The target is a bacterial BrnT family toxin, and the binder is a nanobody.

Target sequence: MPSHPRLDRLVWDDWNRDHLAKHAVLPEEAEEMVAGDPMVRQTSKDRLQVIGPNLTGRILPVVTGRVPNELGAYDVFSARPASRKERDMCRKLKGGSTP

Starting nanobody sequence: DVQLVESGGGLVQAGGSLRLSCAASGFTFSDSNMYWGRQAPGKGREWVSGIPSGTGTTAYASSVKGRFTISRDNAKNTLYLQMNNLKPEDTALYYCVKFGREEDPEKGRVVFSAYWGQGTQVTVSS

Backbone model:
């Protein structure tokens, strides 16, 4: 049973792309991570913290917000490379090594 | 309509080989980056490999690098995964994947979606 709202679509605008570029994260990396069945934690009624590896194993914590009146659509508020603590936590919770 | 149909799965002994295929339709295949993902029993989905539409580098998950080779035939709208030296931990449902982007200039946004096929089962016996 899913324990979180479904993230079907990511919504990008110029602000979101500019924000990710400041952290050296490409939109494609966040898209790979979200599509790859990440760990998801709801932090408020409208916000999700999403973390997991992209295709090459880079761990990306991403903060999203629900788009009003668009079921399954989420704005990306931030994305960045994971800290060492976040990488370690992600490896433990996914039950194995990550690259 | 985007359609991705995987084939070539089966039962194989450890150390063996399989070649997976994905027949694609409903989009311009040659313009699309393509990916293989998999889901092992009781586990979440994970990426296996990706191949760009143009010039660029194929990518592999560390667990399969050196054993799996992704390729594409744009004339046949087909994506491939050659899997060699298979291990029991490679047992999974294997998916062909593409990403779609829809521009909405009135709202100043681009909407990303992922399209997954139904998958083809690979089972590796010890």
């Amino acid at each position: 049973m899913p324990s979180h709202p479904r993230l079907d679509r990511l919504v990008w605008d110029d602000w979101n792309r500019d924000h990710l570029a400041k952290h050296a994260v490409l939109p494609e990396e966040a898209e790979e991570m979200v599509a790859g069945d990440p760990m998801v934690r709801q932090t408020s009624k409208d916000r999700l913290q999403v973390i997991g590896p992209n295709l090459t194993g880079r761990i990306l914590p991403v903060v999203t917000g629900r788009v009003p009146n668009e079921l399954g659509a989420y704005d990306v508020f931030s994305a960045r490379p994971a800290s060492r603590k976040e990488r370690d936590m992600c490896r433990k919770l996914k039950g194995g090594s990550t690259p | 309509d985007v359609q991705l149909v995987e084939s070539g799965g089966g039962l194989v002994q450890a150390g063996g080989s399989l070649r997976l295929s994905c027949a694609a339709s409903g989009f311009t295949f040659s313009d699309s980056n393509m990916y293989w993902g998999r889901q092992a029993p009781g586990k979440g989905r994970e990426w296996v490999s990706g191949i760009p539409s143009g010039t660029g580098t194929t990518a592999y998950a560390s667990s399969v690098k050196g054993r799996f080779t992704i390729s594409r035939d744009n004339a046949k709208n087909t994506l491939y995964l050659q899997m060699n030296n298979l291990k029991p931990e490679d047992t999974a449902l294997y998916y062909c994947v593409k990403f779609g982007r829809e521009e909405d200039p009135e709202k100043g946004r681009v909407v990303f979606s992922a399209y997954w096929g139904q998958g083809t089962q690979v089972t590796v016996s010890s």

Structures and verdicts alike are computed, not measured: each binding call rests on how well the interface scores in a predicted structure. Residues are numbered straight along each chain, not by an antibody scheme, and every swap is in the nanobody.

## Candidate 1: p.Phe99Trp

Let's talk about p.Phe99Trp. The parent sequence, meaning the best design so far, is for now the starting nanobody. Its Phe99, in CDR3, lies against the target's Glu32 and Ala35 on a helix. The swap is predicted to hurt binding to the target, so Phe99 stays. The model cannot place Trp99 reliably, so there are no new contacts to read. The larger indole may simply be too bulky for this spot.

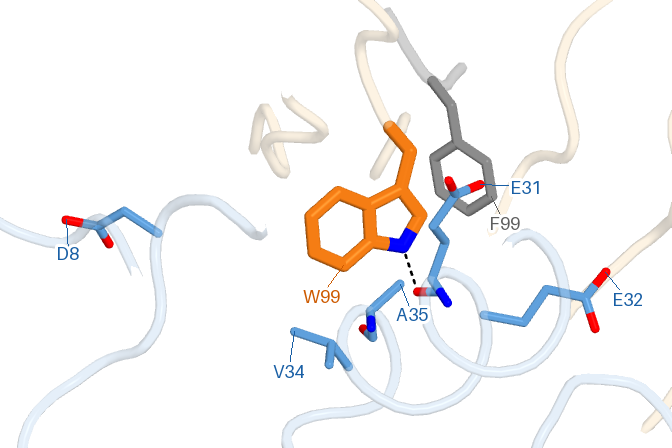
Close-up of p.Phe99Trp, with the old side chain in gray, the new one in orange and target residues including Glu31, Glu32 and Ala35 in blue. Here and below, any dashes link polar atoms that lie close in one sampled model; the text counts only contacts that most of the models share.

## Candidate 2: p.Phe99Leu

The same Phe99, touching the target's Glu32 and Ala35, now becomes a smaller, non-aromatic residue. Scored p.Phe99Leu. Predicted verdict: neutral, and the parent sequence stands. Leu99 keeps its contact with Glu32 but loses Ala35, while the binder's Tyr35 gains a hydrogen bond to Glu32 and packs against it. Perhaps the new Tyr35 contacts offset the smaller side chain.

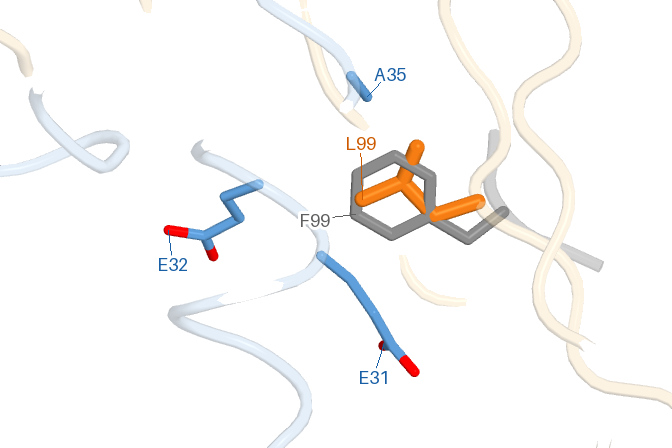
Close-up of p.Phe99Leu beside the target's Glu31, Glu32 and Ala35.

## Candidate 3: p.Val110Thr

Val110, in CDR3, pairs backbone to backbone with the target's Trp12, on a strand. It is p.Val110Thr that is being evaluated, and the resulting binder is predicted to be a tighter binder of the target than the running best. Thr110 is carried forward. The backbone pairing with Trp12 is unchanged, and the binder's Phe99 now also packs on the target's Glu31. Thr is close to Val in size but more polar; the contacts alone don't show why that helps.

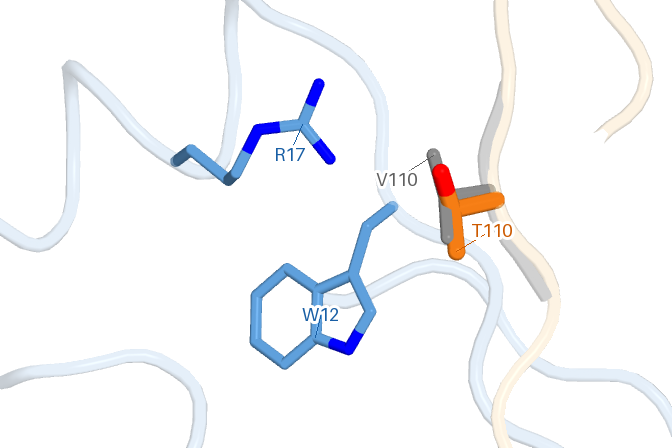
Close-up of p.Val110Thr near the target's Trp12 and Arg17.

## Candidate 4: p.Pro52Lys

Pro52, in CDR2, makes no lasting contact with the target. Owing to p.Pro52Lys, the complex is predicted to strengthen, and Lys52 joins Thr110 in the parent sequence. Lys52 forms a salt bridge with the target's Glu28, and the binder's Tyr35 now hydrogen-bonds to Glu32 and packs on it. The likely reason is charge: a positive side chain meets a negative one where there was no contact before.

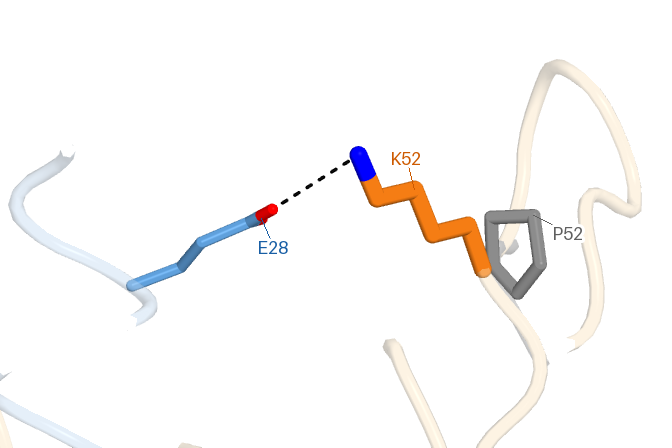
Close-up of p.Pro52Lys facing the target's Glu28.

## Candidate 5: p.Phe99Leu, p.Arg101His and p.Thr110Phe

Let's talk about p.Phe99Leu, p.Arg101His and p.Thr110Phe, all in CDR3. In the parent sequence, Phe99 packs on the target's Glu31, Glu32 and Ala35, Arg101 forms a salt bridge with Glu31, and Thr110 pairs through its backbone with Trp12. Together the swaps are predicted to hurt binding badly, and none is kept. Leu99 reaches only Glu32. His101 still hydrogen-bonds to Glu31 and packs on it, and Phe110 keeps the backbone pairing while packing on Trp12 and Arg17. Losing the full charge of Arg101 may contribute, but the trio can't be separated.

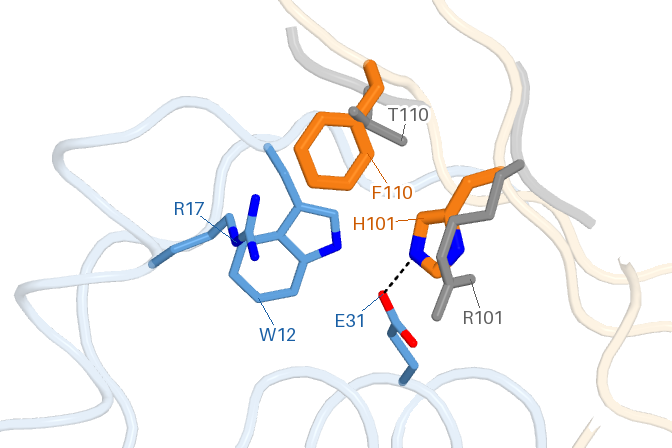
Close-up of p.Thr110Phe and p.Arg101His with the target's Trp12, Arg17 and Glu31.

## Candidate 6: p.Phe99Leu, p.Val111Ala and p.Phe112Leu

Here three hydrophobic CDR3 residues shrink. Phe99 touches the target's Glu31, Glu32 and Ala35; Val111 packs on Arg9; Phe112 pairs through its backbone with Leu10 and packs on Leu10, Glu31 and Ala35. Scored p.Phe99Leu, p.Val111Ala and p.Phe112Leu. Predicted verdict: a large loss, so the parent sequence is unchanged. Leu99 packs only on Glu31, and Ala111 makes only slight contacts. Leu112 keeps the backbone pairing but packs on Trp12 and Glu31. The binder's Arg101 also loses its salt bridge with Glu31, and Trp47 its contact with Gly36. Reduced hydrophobic contact is a plausible cause, shared among the three.

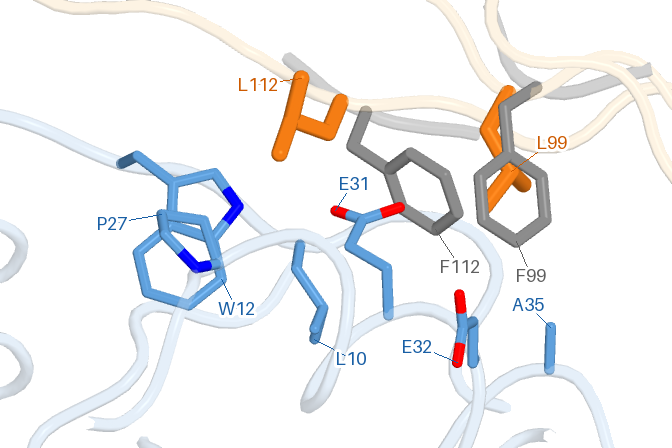
Close-up of p.Phe112Leu and p.Phe99Leu among target residues including Leu10, Trp12, Glu31 and Ala35.

## Candidate 7: p.Arg109Ser

Arg109, in CDR3, packs on the target's Val11 and forms a salt bridge with Glu70. It is p.Arg109Ser that is being evaluated, and the resulting binder is predicted to be a looser binder of the target than the running best. Arg109 stays. Ser109 only grazes Val11, Trp12 and Asp13. It is short and uncharged, so it probably can't replace either the packing or the salt bridge.

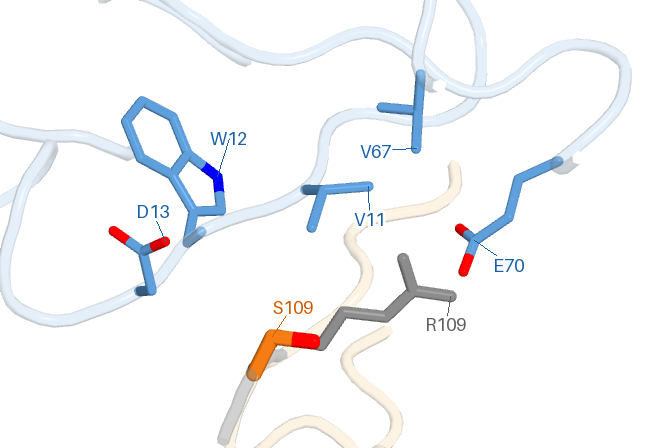
Close-up of p.Arg109Ser near target residues including Val11 and Glu70.

## Candidate 8: p.Lys52Ile

This swap returns to Lys52 and its salt bridge with the target's Glu28. Owing to p.Lys52Ile, the complex is predicted to weaken greatly, and Lys52 is retained. Ile52 finds no lasting partner on the target. An uncharged, greasy side chain can't answer Glu28's negative charge, which is the likely reason.

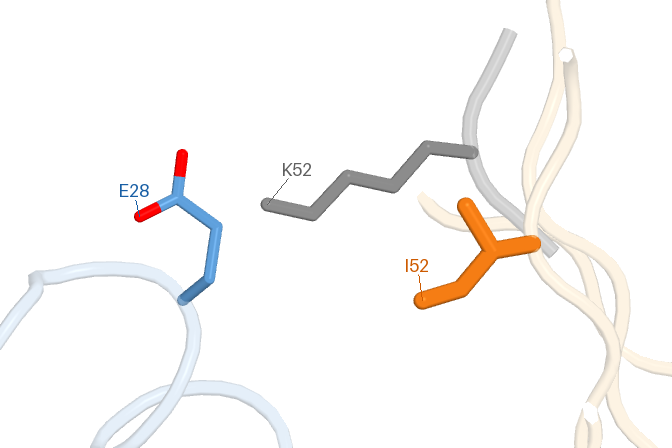
Close-up of p.Lys52Ile facing the target's Glu28.

## Candidate 9: p.Arg101Glu

Let's talk about p.Arg101Glu, which reverses the charge of a residue in a salt bridge with the target's Glu31. It is predicted to hurt binding severely, and Arg101 stays. Glu101 makes no steady contact. Nearby, the binder's Phe112 shifts its packing from Leu10 to Trp12, and Trp47 loses Gly36. Two negative side chains would repel each other, which probably explains much of the loss.

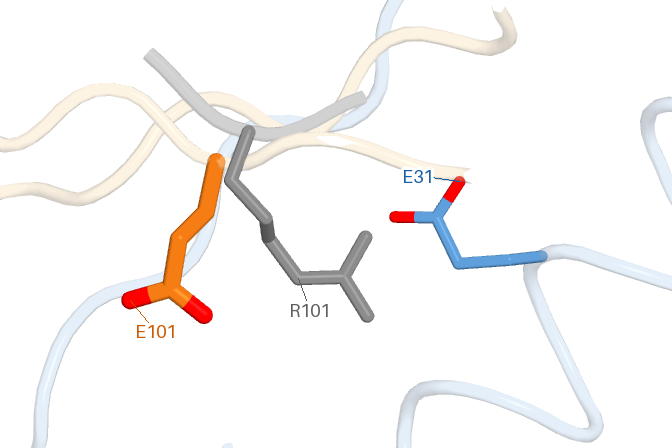
Close-up of p.Arg101Glu facing the target's Glu31.

## Candidate 10: p.Tyr35Trp, p.Arg101Lys and p.Ala114Thr

Tyr35, in CDR1, hydrogen-bonds to the target's Glu32 and packs on Glu32 and Leu55. Arg101 holds its salt bridge with Glu31, and Ala114 lies lightly against Ala35. Scored p.Tyr35Trp, p.Arg101Lys and p.Ala114Thr. Predicted verdict: a large loss, with nothing carried forward. None of the new side chains is placed reliably, so the contacts can't explain the result. Lys101 keeps the positive charge, but the swaps came together and its own effect stays unknown.

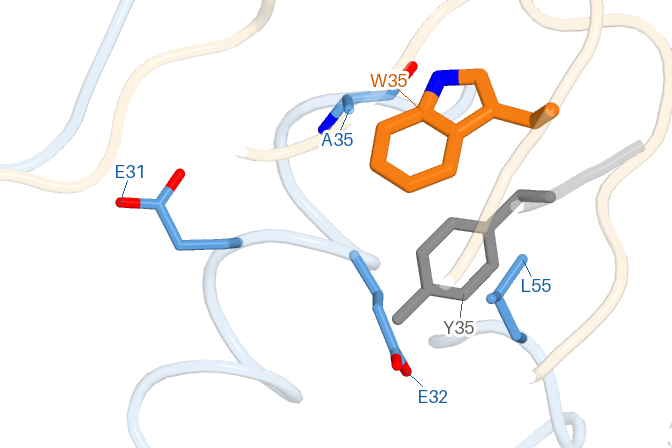
Close-up of p.Tyr35Trp near the target's Glu31, Glu32, Ala35 and Leu55.

## Candidate 11: p.Arg109Tyr

Arg109, with its packing on the target's Val11 and salt bridge with Glu70, is swapped for an aromatic residue. It is p.Arg109Tyr that is being evaluated, and the resulting binder is predicted to be looser than the running best. Arg109 stays again. Tyr109 keeps the packing on Val11 but not the salt bridge. As Tyr is neutral, the missing charge is the likely cost.

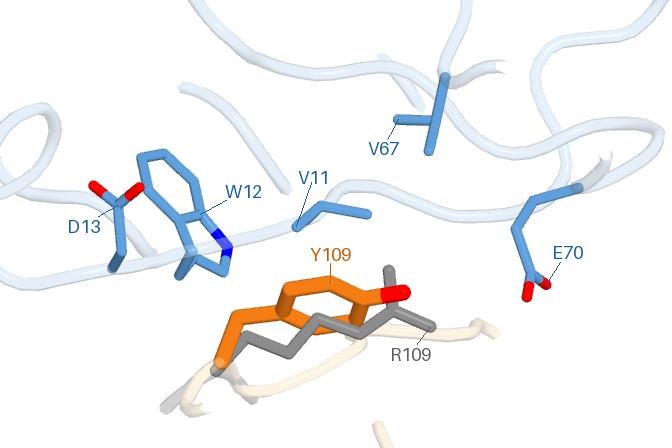
Close-up of p.Arg109Tyr near target residues including Val11 and Glu70.

## Candidate 12: p.Asn33Tyr, p.Lys52Arg and p.Phe112Tyr

Asn33, in CDR1, has no steady contact with the target. Lys52 bridges to Glu28, and Phe112 pairs through its backbone with Leu10 while packing on Leu10, Glu31 and Ala35. Owing to p.Asn33Tyr, p.Lys52Arg and p.Phe112Tyr together, the complex is predicted to weaken greatly, and the parent sequence holds. No new side chain has a trustworthy position, so the cause remains open. Arg52 preserves the charge, which leaves the other two as possible culprits, but nothing isolates them.

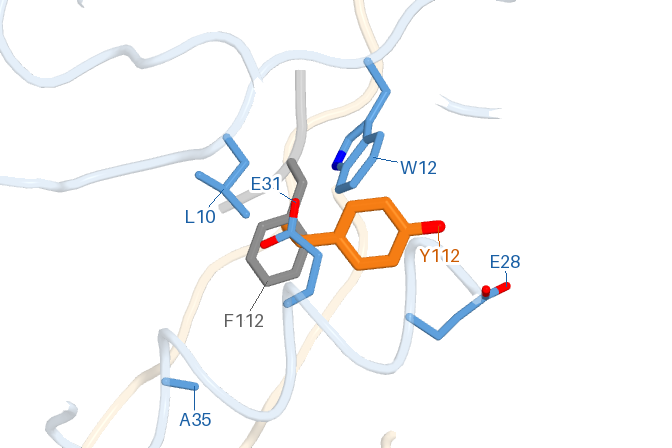
Close-up of p.Phe112Tyr near target residues including Leu10, Glu31 and Ala35.

## Candidate 13: p.Ala59Leu

Let's talk about p.Ala59Leu, in CDR2, where Ala59 only skims the target's Leu55 and Thr56. The swap isn't predicted to change binding to the target, and Ala59 stays. Leu59 does pack on Leu55, as a larger hydrophobic side chain might. That extra contact brings no predicted benefit.

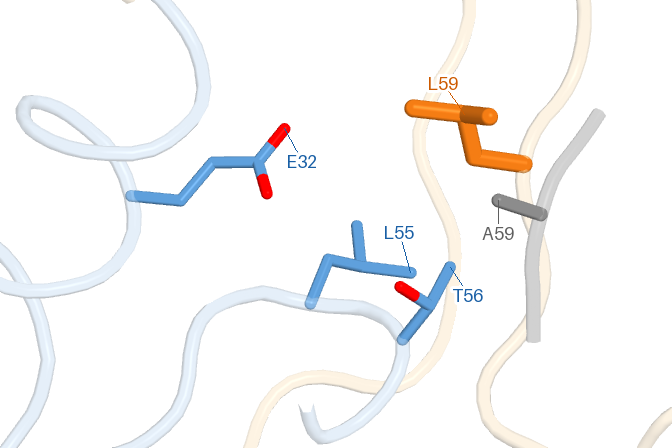
Close-up of p.Ala59Leu near the target's Glu32, Leu55 and Thr56.

## Candidate 14: p.Gly50Ser, p.Arg109Tyr and p.Phe112Tyr

Gly50, in CDR2, just meets the target's Leu55. Arg109 packs on Val11 and bridges to Glu70, and Phe112 pairs with Leu10 and packs on Leu10, Glu31 and Ala35. Scored p.Gly50Ser, p.Arg109Tyr and p.Phe112Tyr. Predicted verdict: a large loss, and all three are dropped. The model gives none of the new residues a dependable position. Arg109Tyr alone already looks unfavorable, so it may contribute here; the shares of the others are unknown.

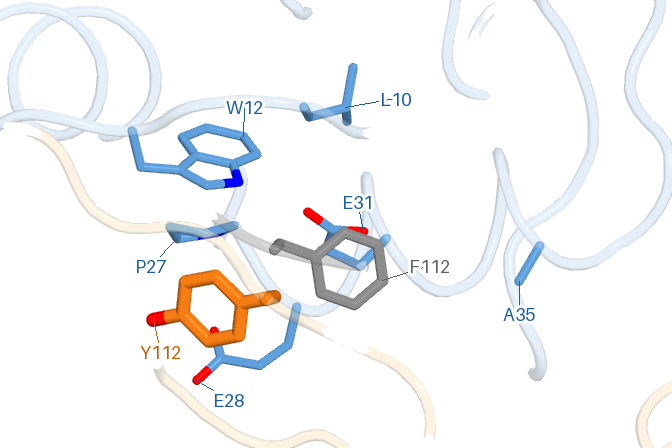
Close-up of p.Phe112Tyr near target residues including Leu10, Trp12, Glu31 and Ala35.

## Candidate 15: p.Asn33Asp, p.Gly50Arg and p.Ser113Thr

Asn33 has no steady target contact, Gly50 only skims Leu55, and Ser113, in CDR3, sits lightly by Asp8 and Arg9. It is p.Asn33Asp, p.Gly50Arg and p.Ser113Thr that are being evaluated, and the resulting binder is predicted to be tighter than the running best. All three are carried forward. Arg50 forms salt bridges with the target's Glu28 and Glu32, Thr113 packs on Arg9, and Asp33 still touches nothing steadily. Opposite charges make Arg50 a reasonable suspect, but the gain belongs to the set.

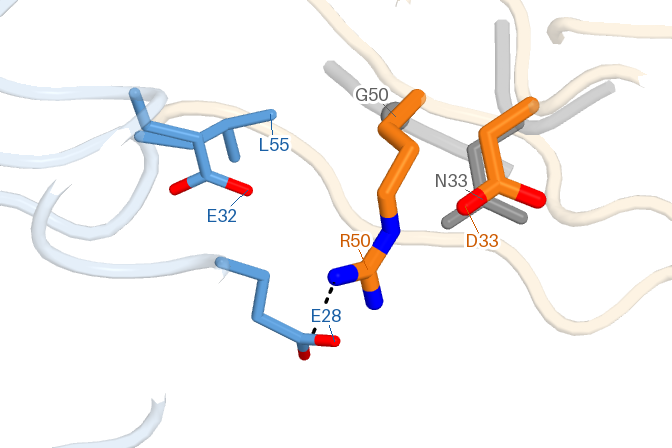
Close-up of p.Gly50Arg and p.Asn33Asp near the target's Glu28, Glu32 and Leu55.

## Candidate 16: p.Tyr35Phe, p.Gly108Asp and p.Thr110Pro

Tyr35 hydrogen-bonds to the target's Glu32 and packs on Glu32 and Leu55. Gly108, in CDR3, lies near Trp12 and Asp13, and Thr110 pairs through its backbone with Trp12. Owing to p.Tyr35Phe, p.Gly108Asp and p.Thr110Pro, the complex is predicted to weaken greatly, and the parent sequence is kept. None of the new side chains is confidently placed. Proline's restricted backbone may disturb the pairing with Trp12, but the other swaps could matter as much.

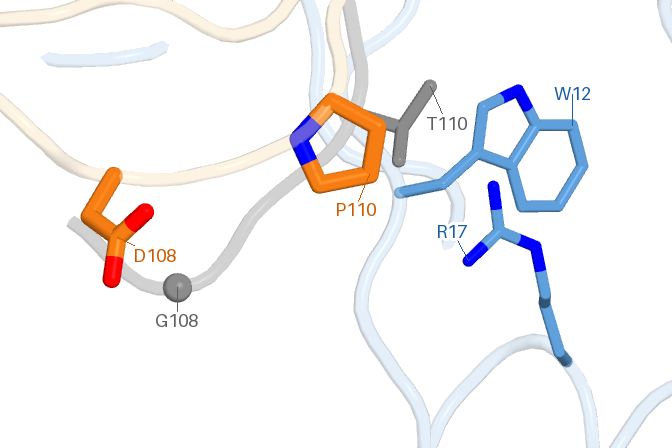
Close-up of p.Thr110Pro and p.Gly108Asp near the target's Trp12 and Arg17.

## Candidate 17: p.Arg50Gly

This swap takes away Arg50 and its salt bridges with the target's Glu28 and Glu32. Let's talk about p.Arg50Gly: it isn't predicted to change binding to the target, and the parent sequence keeps Arg50. Gly50 merely brushes Leu55. Lys52 also reaches Glu28, and Tyr35 also reaches Glu32, so Arg50 may be partly redundant.

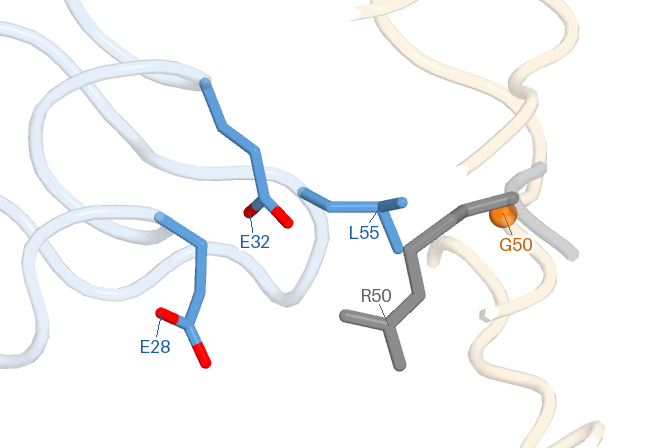
Close-up of p.Arg50Gly near the target's Glu28, Glu32 and Leu55.

## The final design

The overall best is the parent sequence left after the last candidate. It carries Asp33, Arg50, Lys52, Thr110 and Thr113, and is predicted to bind far better than the starting nanobody.

Final nanobody sequence: DVQLVESGGGLVQAGGSLRLSCAASGFTFSDSDMYWGRQAPGKGREWVSRIKSGTGTTAYASSVKGRFTISRDNAKNTLYLQMNNLKPEDTALYYCVKFGREEDPEKGRTVFTAYWGQGTQVTVSS

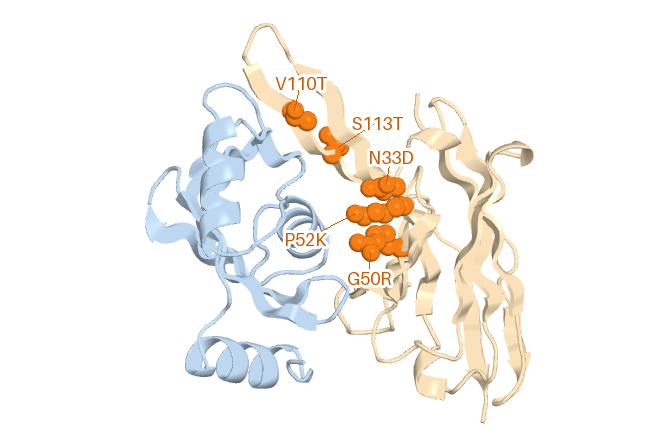
The whole final complex, with the target in pale blue, the binder in pale orange, and the side chains that differ from the start (Asp33, Arg50, Lys52, Thr110 and Thr113) as orange spheres.

## What this target wants from a binder

The predictions favor positive side chains facing the target's acidic helix. Lys52, opposite Glu28, has the clearest support: gaining it helps and replacing it with Ile hurts greatly. Arg101 suits Glu31, and a negative residue there is strongly disfavored; His and Lys appear only in losing combinations. Arg50 fits the same pattern but seems dispensable. Beyond the helix, Arg109 answers Glu70, and neither Ser nor Tyr replaces it. Lys107 also bridges to Glu70, though no swap tests it.

Between these charges, the interface favors well-fitted hydrophobic and aromatic groups. Position 99 accepts Phe or, on its own, Leu, but not Trp. Phe112 and Tyr35 look worth keeping, though their replacements were only tried alongside other swaps, as was Val111Ala. Extra bulk at position 59 adds contact without predicted gain.

At position 110, Thr is favored over Val, while Phe and Pro occur only in losing sets. Asp33 and Thr113 arrived with a gain, but their separate worth is unknown. Overall, the predictions favor matching the target's negative charges, keeping the backbone pairing with Leu10 and Trp12, and avoiding negative or uncharged side chains where a salt bridge matters.